Biochemist: The target is an SCP2 domain-containing protein from Myxococcota: MPDPKTDFEKNLPEKISSDPDNAKSIDAVFLFKISGDEGGTWTVNCKDDPGVKEGESGDPDCTLELTSEDWQTISDNPSSAMQLYFQGKLKVSGDAMKATKLQQLLG

The starting antibody Fv, numbered sequentially along each chain, is: VH: QVQLQQSGGGLVQPGGSMKIFCAASGFTNNALLWDWVRQSPEKGLEWVAEIQLGIRGTETYYAESVKGRFTITRDDSKSRMSLQMNSLRAEDTGIYYCSGRTPEGSYWGQGTTVTVSS VL: DIQLTQTPLSLPVSLGDQASISCRSSQSLVFDNGVTLLHWYLQKPGQSPKLLIYKVSNRASGVPDRFSGSGSGTDFTLKISSVEAEDLGVYFCSQTYSLWTFGGGTKLEIK

Co-folded model of the target and the binder:
């Protein structure tokens, strides 16, 4: 799986632009804070302005924080997300149930 | 205050099928991991099935003793979870609890009895 | 599957006594970041299990401070500093390091 920078700057914007109504159906704005190699901060708008912007913008409904290594671990093995969540390595704040809809874009 | 209300259960013959339900009342939407756990005098508390609502997909897991016979599903629009139980055996008899889990807590239903007997 | 072995199976006490319950895991429950996924539940008569202690030593909401948990690796202990009538029931340890499993239970009862 690609690193976070490739995912947020290429793969996810292409997925959203190819089907903006699918992204809008999520009806939330997400803030991702990815630390470590190829990390960064990105805002994923799945609401009124579908797309990905670098940095924090708008009022996010849900914030996800994890390391670049853990991002790749989840990408390689989706079942690892719950263990990382309960270990505190994946931090989810705000409306956690909105985050489950991200599988429409990431899955 | 979070309450889980269970329904279904009762007496069923060996080889039969049954579906049991767990519904949230109040606010329970923050639990991303949902389980069925059963209890019997012979085996105590025994985990049965789990559904995980993840950001890259929904995952389901089953105890070896029920794999292929039981199916867990979740209807997010109704905040309801169900367990379809097929090819039931006497050893499936017990009190079935649903549970929702967070990193610092758990919510449990009141239990429903499933009895598999001739 | 990870086996959890509780001792004792039955623990008769007088009110006000200290009680101590042990749980041993068949393998380590600690991740590389130090998080240990060993928990304690109380099941009072006629009720569903209720979480008491999560991650070895953290009390769940509303749990009185007479309950404490300790341990590391494979050996864990739940202590009740002064038993009250409301503490009677069956105590289970459980782990979520792998597929969820439970200990066999320890019945806390009046002598």

Where do they meet?

Structural biologist: Mostly on the target's helices. Heavy-chain loops cover target M82, Y85 and F86 and reach Q103, while the light chain meets target Q83, Q87 and K89. Every structure and binding outcome here is computed, not measured.

Biochemist: Heavy-chain T102, in CDR-H3, grazes target F86. Which way does T102E shift affinity?

Structural biologist: Upward, by prediction. The glutamate also just grazes F86, so the contacts don't explain the gain. This mutant becomes the parent sequence, the baseline for comparison.

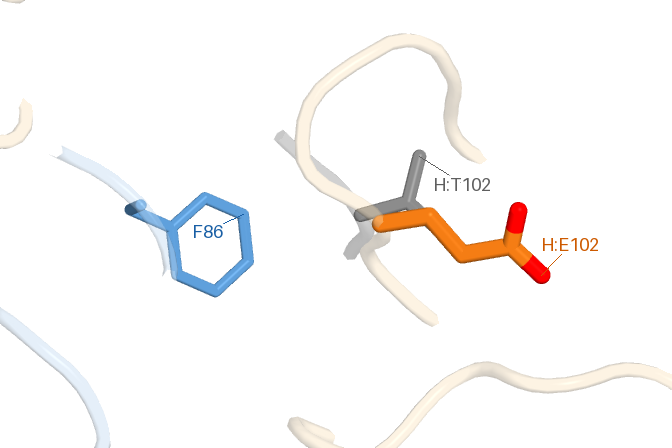
Heavy-chain T102E beside target F86, with the old side chain gray, the new one orange and the target blue. Only one of the repeated predictions is pictured each time, with dashes for its possible hydrogen bonds; a bond that most other predictions lack is treated as absent in the text.

Biochemist: Heavy-chain G54, in CDR-H2, brushes target M82, T100 and Q103, and the backbone of light-chain Y97, in CDR-L3, hydrogen-bonds to target Q83. Would heavy-chain G54L/light-chain Y97D disrupt binding?

Structural biologist: Yes, predicted binding falls sharply. The leucine rests against target M82, but the aspartate makes no lasting contact, and light-chain D32 loses its salt bridge to target K89. Either substitution could be responsible.

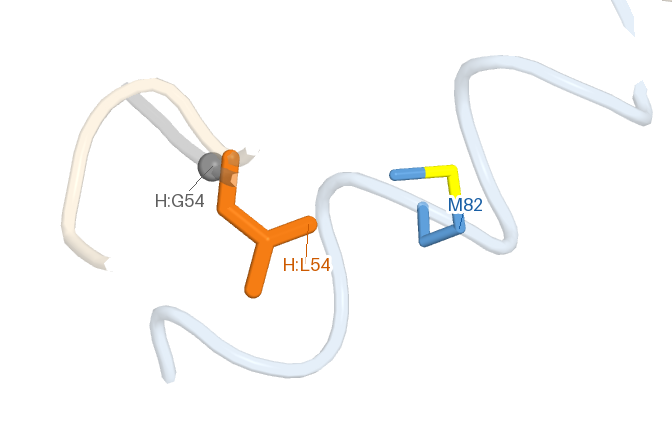
Heavy-chain G54L with target M82.

Biochemist: Heavy-chain A31, in CDR-H1, lightly touches target M97. What does A31F do to the strength of the complex?

Structural biologist: Weakens it in the model. The ring finds no steady partner. Contacts form elsewhere, but heavy-chain L33 and Q52 leave target M82, suggesting that the bulk displaces neighbouring residues.

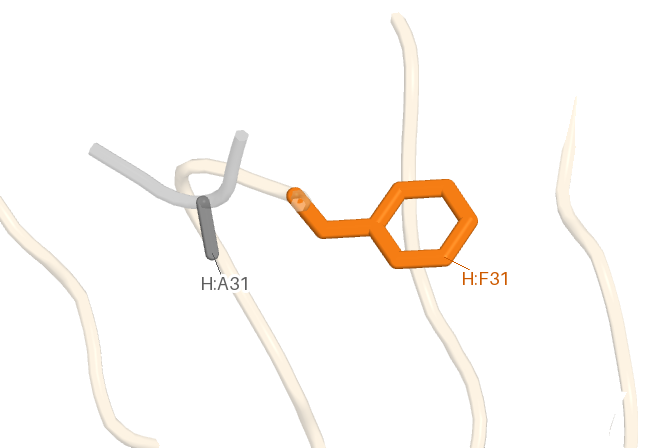
Heavy-chain A31F, with no target residue near enough to draw.

Biochemist: Heavy-chain N30, in CDR-H1, hydrogen-bonds to the backbone of target G94 and A96 and lies against A96. What does N30G do to affinity?

Structural biologist: It is predicted to lower it. Glycine holds no stable contact, and heavy-chain L53 loses target M97. The asparagine's amide probably pins this loop to the target's backbone.

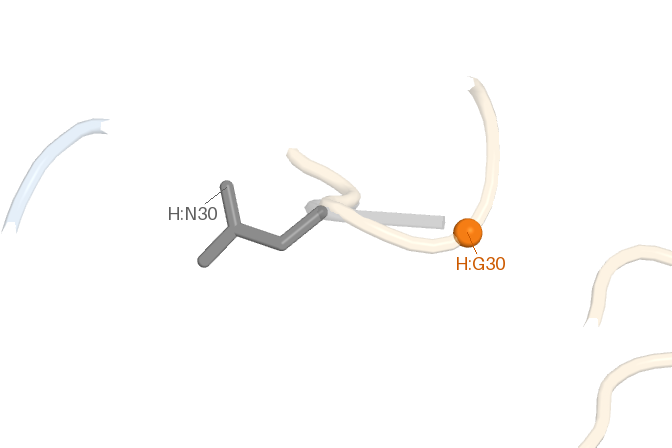
Heavy-chain N30G, with the old binder overlaid on the new pose and no target residue within drawing range.

Biochemist: Heavy-chain L33, in CDR-H1, sits against target M82 and F86, and light-chain D32, in CDR-L1, pairs with target K89. Does heavy-chain L33F/light-chain D32E favour or disfavour binding?

Structural biologist: It strongly disfavours predicted binding, and the antibody cannot be placed reliably. The ring may crowd the patch, or the longer acid may misalign the salt bridge; the effects cannot be separated.

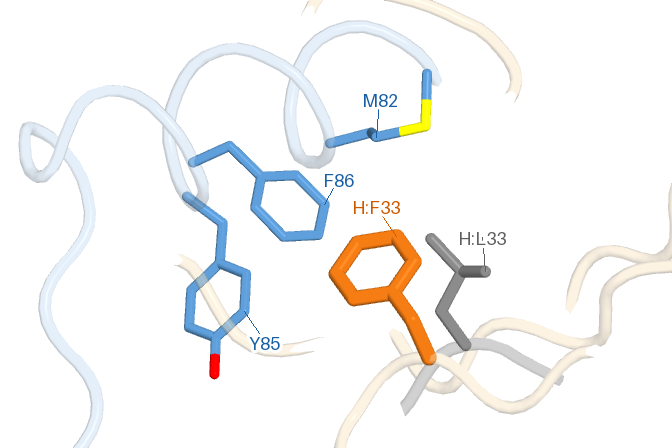
Heavy-chain L33F with target M82, Y85 and F86.

Biochemist: Light-chain Y97 has that backbone bond to target Q83. Is Y97R a neutral change?

Structural biologist: No, it is computed to be very detrimental, leaving no trustworthy pose. A backbone bond doesn't explain a side-chain preference, but tyrosine may support the loop in a way that charged residues cannot.

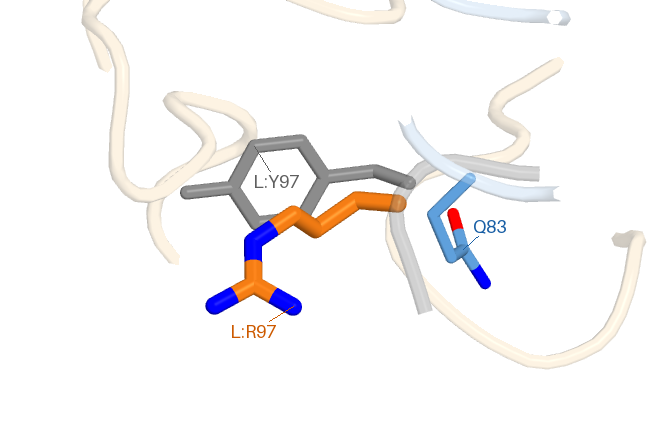
Light-chain Y97R with target Q83.

Biochemist: Back to heavy-chain L33, against target M82 and F86. In which direction does L33K move affinity?

Structural biologist: Steeply downward, the model says. Lysine keeps F86 but loses M82, and heavy-chain I55 loses its backbone bond to target Q103. A charge probably sits poorly on this hydrophobic patch.

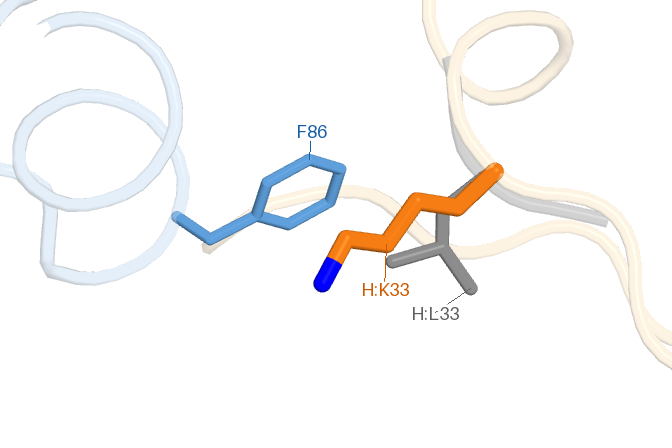
Heavy-chain L33K with target F86, the old binder overlaid on the new pose.

Biochemist: Heavy-chain A31 only skims target M97. Would A31V disrupt binding?

Structural biologist: No, predicted binding looks undisturbed. Valine skims M97 too, and heavy-chain N29 gains hydrogen bonds to target D95 and M97 without evident benefit. A small increase in size seems tolerated, but the parent sequence keeps alanine.

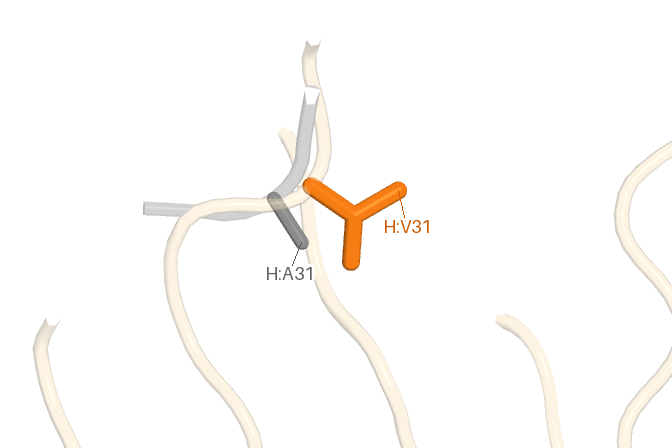
Heavy-chain A31V, with no target residue close enough to show.

Biochemist: And what does heavy-chain L33V, replacing the leucine on target M82 and F86, do to the strength of the complex?

Structural biologist: Strengthens it, by prediction. Valine keeps both partners. Since the contacts are the same, the reason is uncertain, but a compact, uncharged side chain may fit more comfortably. This substitution joins heavy-chain T102E in the parent sequence.

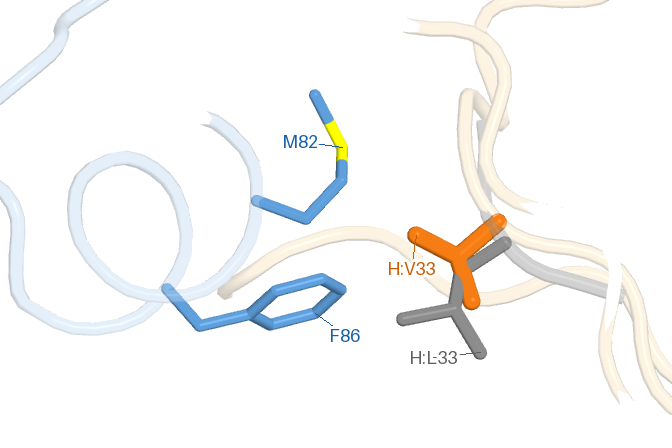
Heavy-chain L33V with target M82 and F86.

Biochemist: Heavy-chain N30 still bonds to the backbone of target G94 and A96. What does N30G do to affinity in this background?

Structural biologist: Modelled affinity drops a long way. Glycine merely brushes target M97, which heavy-chain L53 again loses. The missing amide is once more the likely cause.

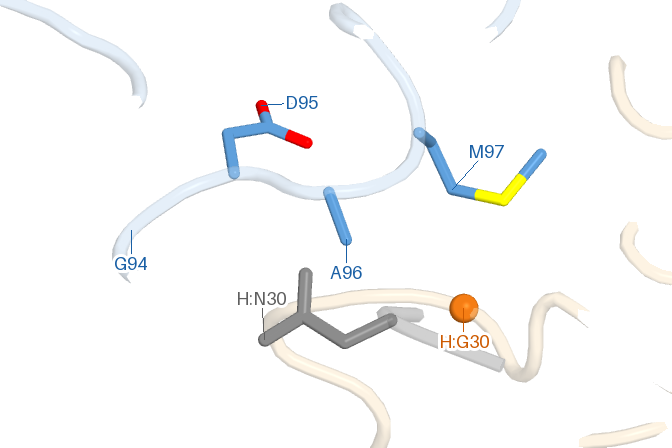
Heavy-chain N30G with target G94, D95, A96 and M97.

Biochemist: Take that same asparagine together with light-chain S98, in CDR-L3, which grazes target Q83. Is heavy-chain N30G/light-chain S98D favourable or unfavourable?

Structural biologist: Unfavourable to predicted binding. The glycine has no steady contact, and the aspartate still only grazes Q83. Nothing appears to replace the asparagine's hydrogen bonds.

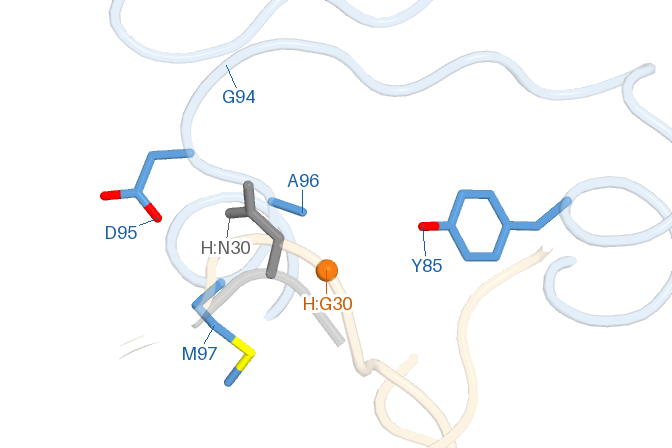
Heavy-chain N30G with target Y85, G94, D95, A96 and M97.

Biochemist: Heavy-chain A31 remains in faint contact with target M97. Is A31F neutral in the current parent sequence?

Structural biologist: No, it is predicted to be detrimental. The ring hardly reaches M97, the pose shifts, and heavy-chain N30 loses its bonds to target G94 and A96. Again, bulk seems to dislodge useful neighbours.

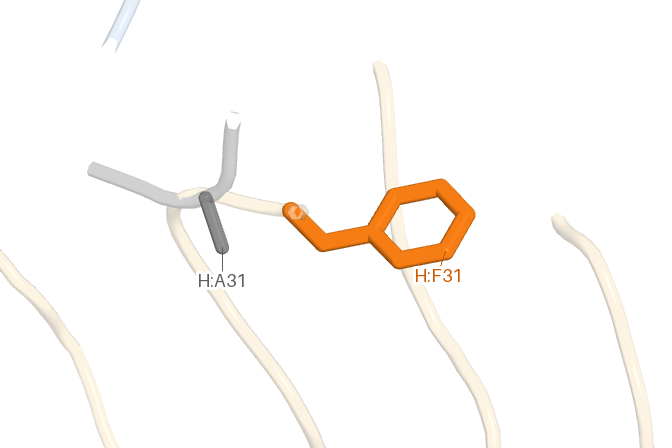
Heavy-chain A31F, with no target residue in drawing range.

Biochemist: Light-chain N33, in CDR-L1, hydrogen-bonds to the backbone of target Q87 and leans on target K89. Which way does N33E shift affinity?

Structural biologist: Far downward in the prediction, with no dependable pose. A nearby lysine might seem to invite an acid, but asparagine can donate a hydrogen bond to a backbone carbonyl and glutamate cannot, which may explain the loss.

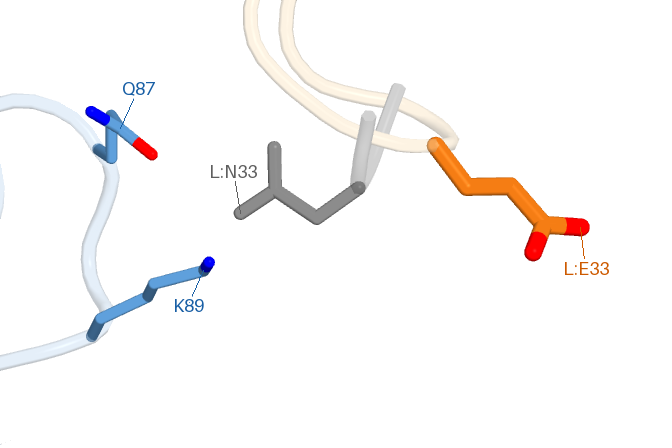
Light-chain N33E with target Q87 and K89, the mutant overlaid on the earlier pose.

Biochemist: Heavy-chain G57, in CDR-H2, brushes target Q103, while heavy-chain S106, in CDR-H3, has no consistent target contact. Would G57I/S106D disrupt binding?

Structural biologist: No, it enhances predicted binding. Isoleucine settles against target P78, while the aspartate stays unengaged. Heavy-chain E59 gains a hydrogen bond to target S79, though heavy-chain R56 loses its salt bridge to target D7. The hydrophobic contact may help, but neither substitution can be credited alone. Both enter the parent sequence.

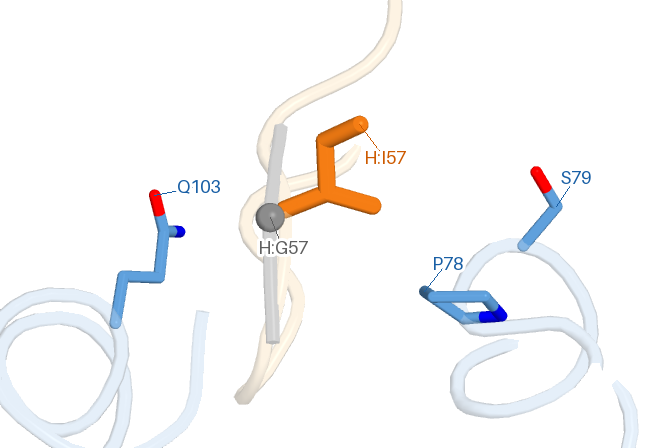
Heavy-chain G57I with target P78, S79 and Q103.

Biochemist: The backbone of heavy-chain G54 now hydrogen-bonds to target Q103. What does G54F do to the strength of the complex?

Structural biologist: Weakens it greatly in the model. Phenylalanine keeps that bond and meets target A81, M82 and Y85, but heavy-chain L32 loses M82, heavy-chain I55 loses target I74, and light-chain N33 loses target K89. A large side chain here probably upsets the surrounding fit, consistent with the earlier leucine-containing mutant.

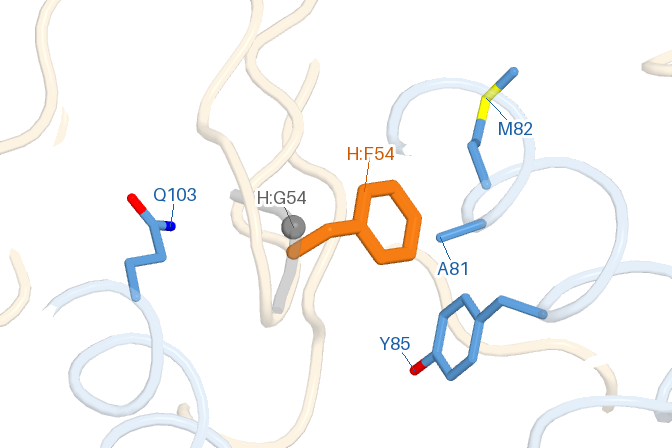
Heavy-chain G54F with target A81, M82, Y85 and Q103.

Biochemist: Which design comes out best overall?

Structural biologist: Heavy-chain L33V/G57I/T102E/S106D, with the light chain unchanged. Its predicted binding is far better than at the start, and its interface is confidently modelled. The sequence is: VH: QVQLQQSGGGLVQPGGSMKIFCAASGFTNNALVWDWVRQSPEKGLEWVAEIQLGIRITETYYAESVKGRFTITRDDSKSRMSLQMNSLRAEDTGIYYCSGREPEGDYWGQGTTVTVSS VL: DIQLTQTPLSLPVSLGDQASISCRSSQSLVFDNGVTLLHWYLQKPGQSPKLLIYKVSNRASGVPDRFSGSGSGTDFTLKISSVEAEDLGVYFCSQTYSLWTFGGGTKLEIK

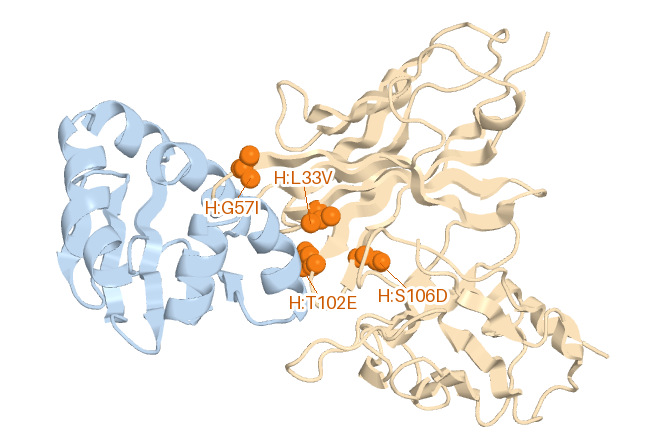
The whole final complex, with the target pale blue, the binder pale orange and the substituted side chains as orange spheres.

Biochemist: So what does this target want from a binder?

Structural biologist: The predictions favour a hydrophobic centre ringed by precise polar contacts. Heavy-chain L32, V33 and P103 cover the target's M82, Y85 and F86 patch, with compact valine preferred at position 33. Heavy-chain I55, R56 and I57 lie along target I74 to P78.

Around the rim, they favour asparagines at heavy-chain 30 and light-chain 33 to bond with the target's backbone, and keeping light-chain Y97 and the light-chain D32 salt bridge to target K89. The best design also carries acids at heavy-chain 102 and 106, though neither has a clear contact role.

They argue against bulk at heavy-chain 31 and 54, and against charge at heavy-chain 33 or light-chain 33 and 97. Added contacts can cost more than they bring when they displace existing ones.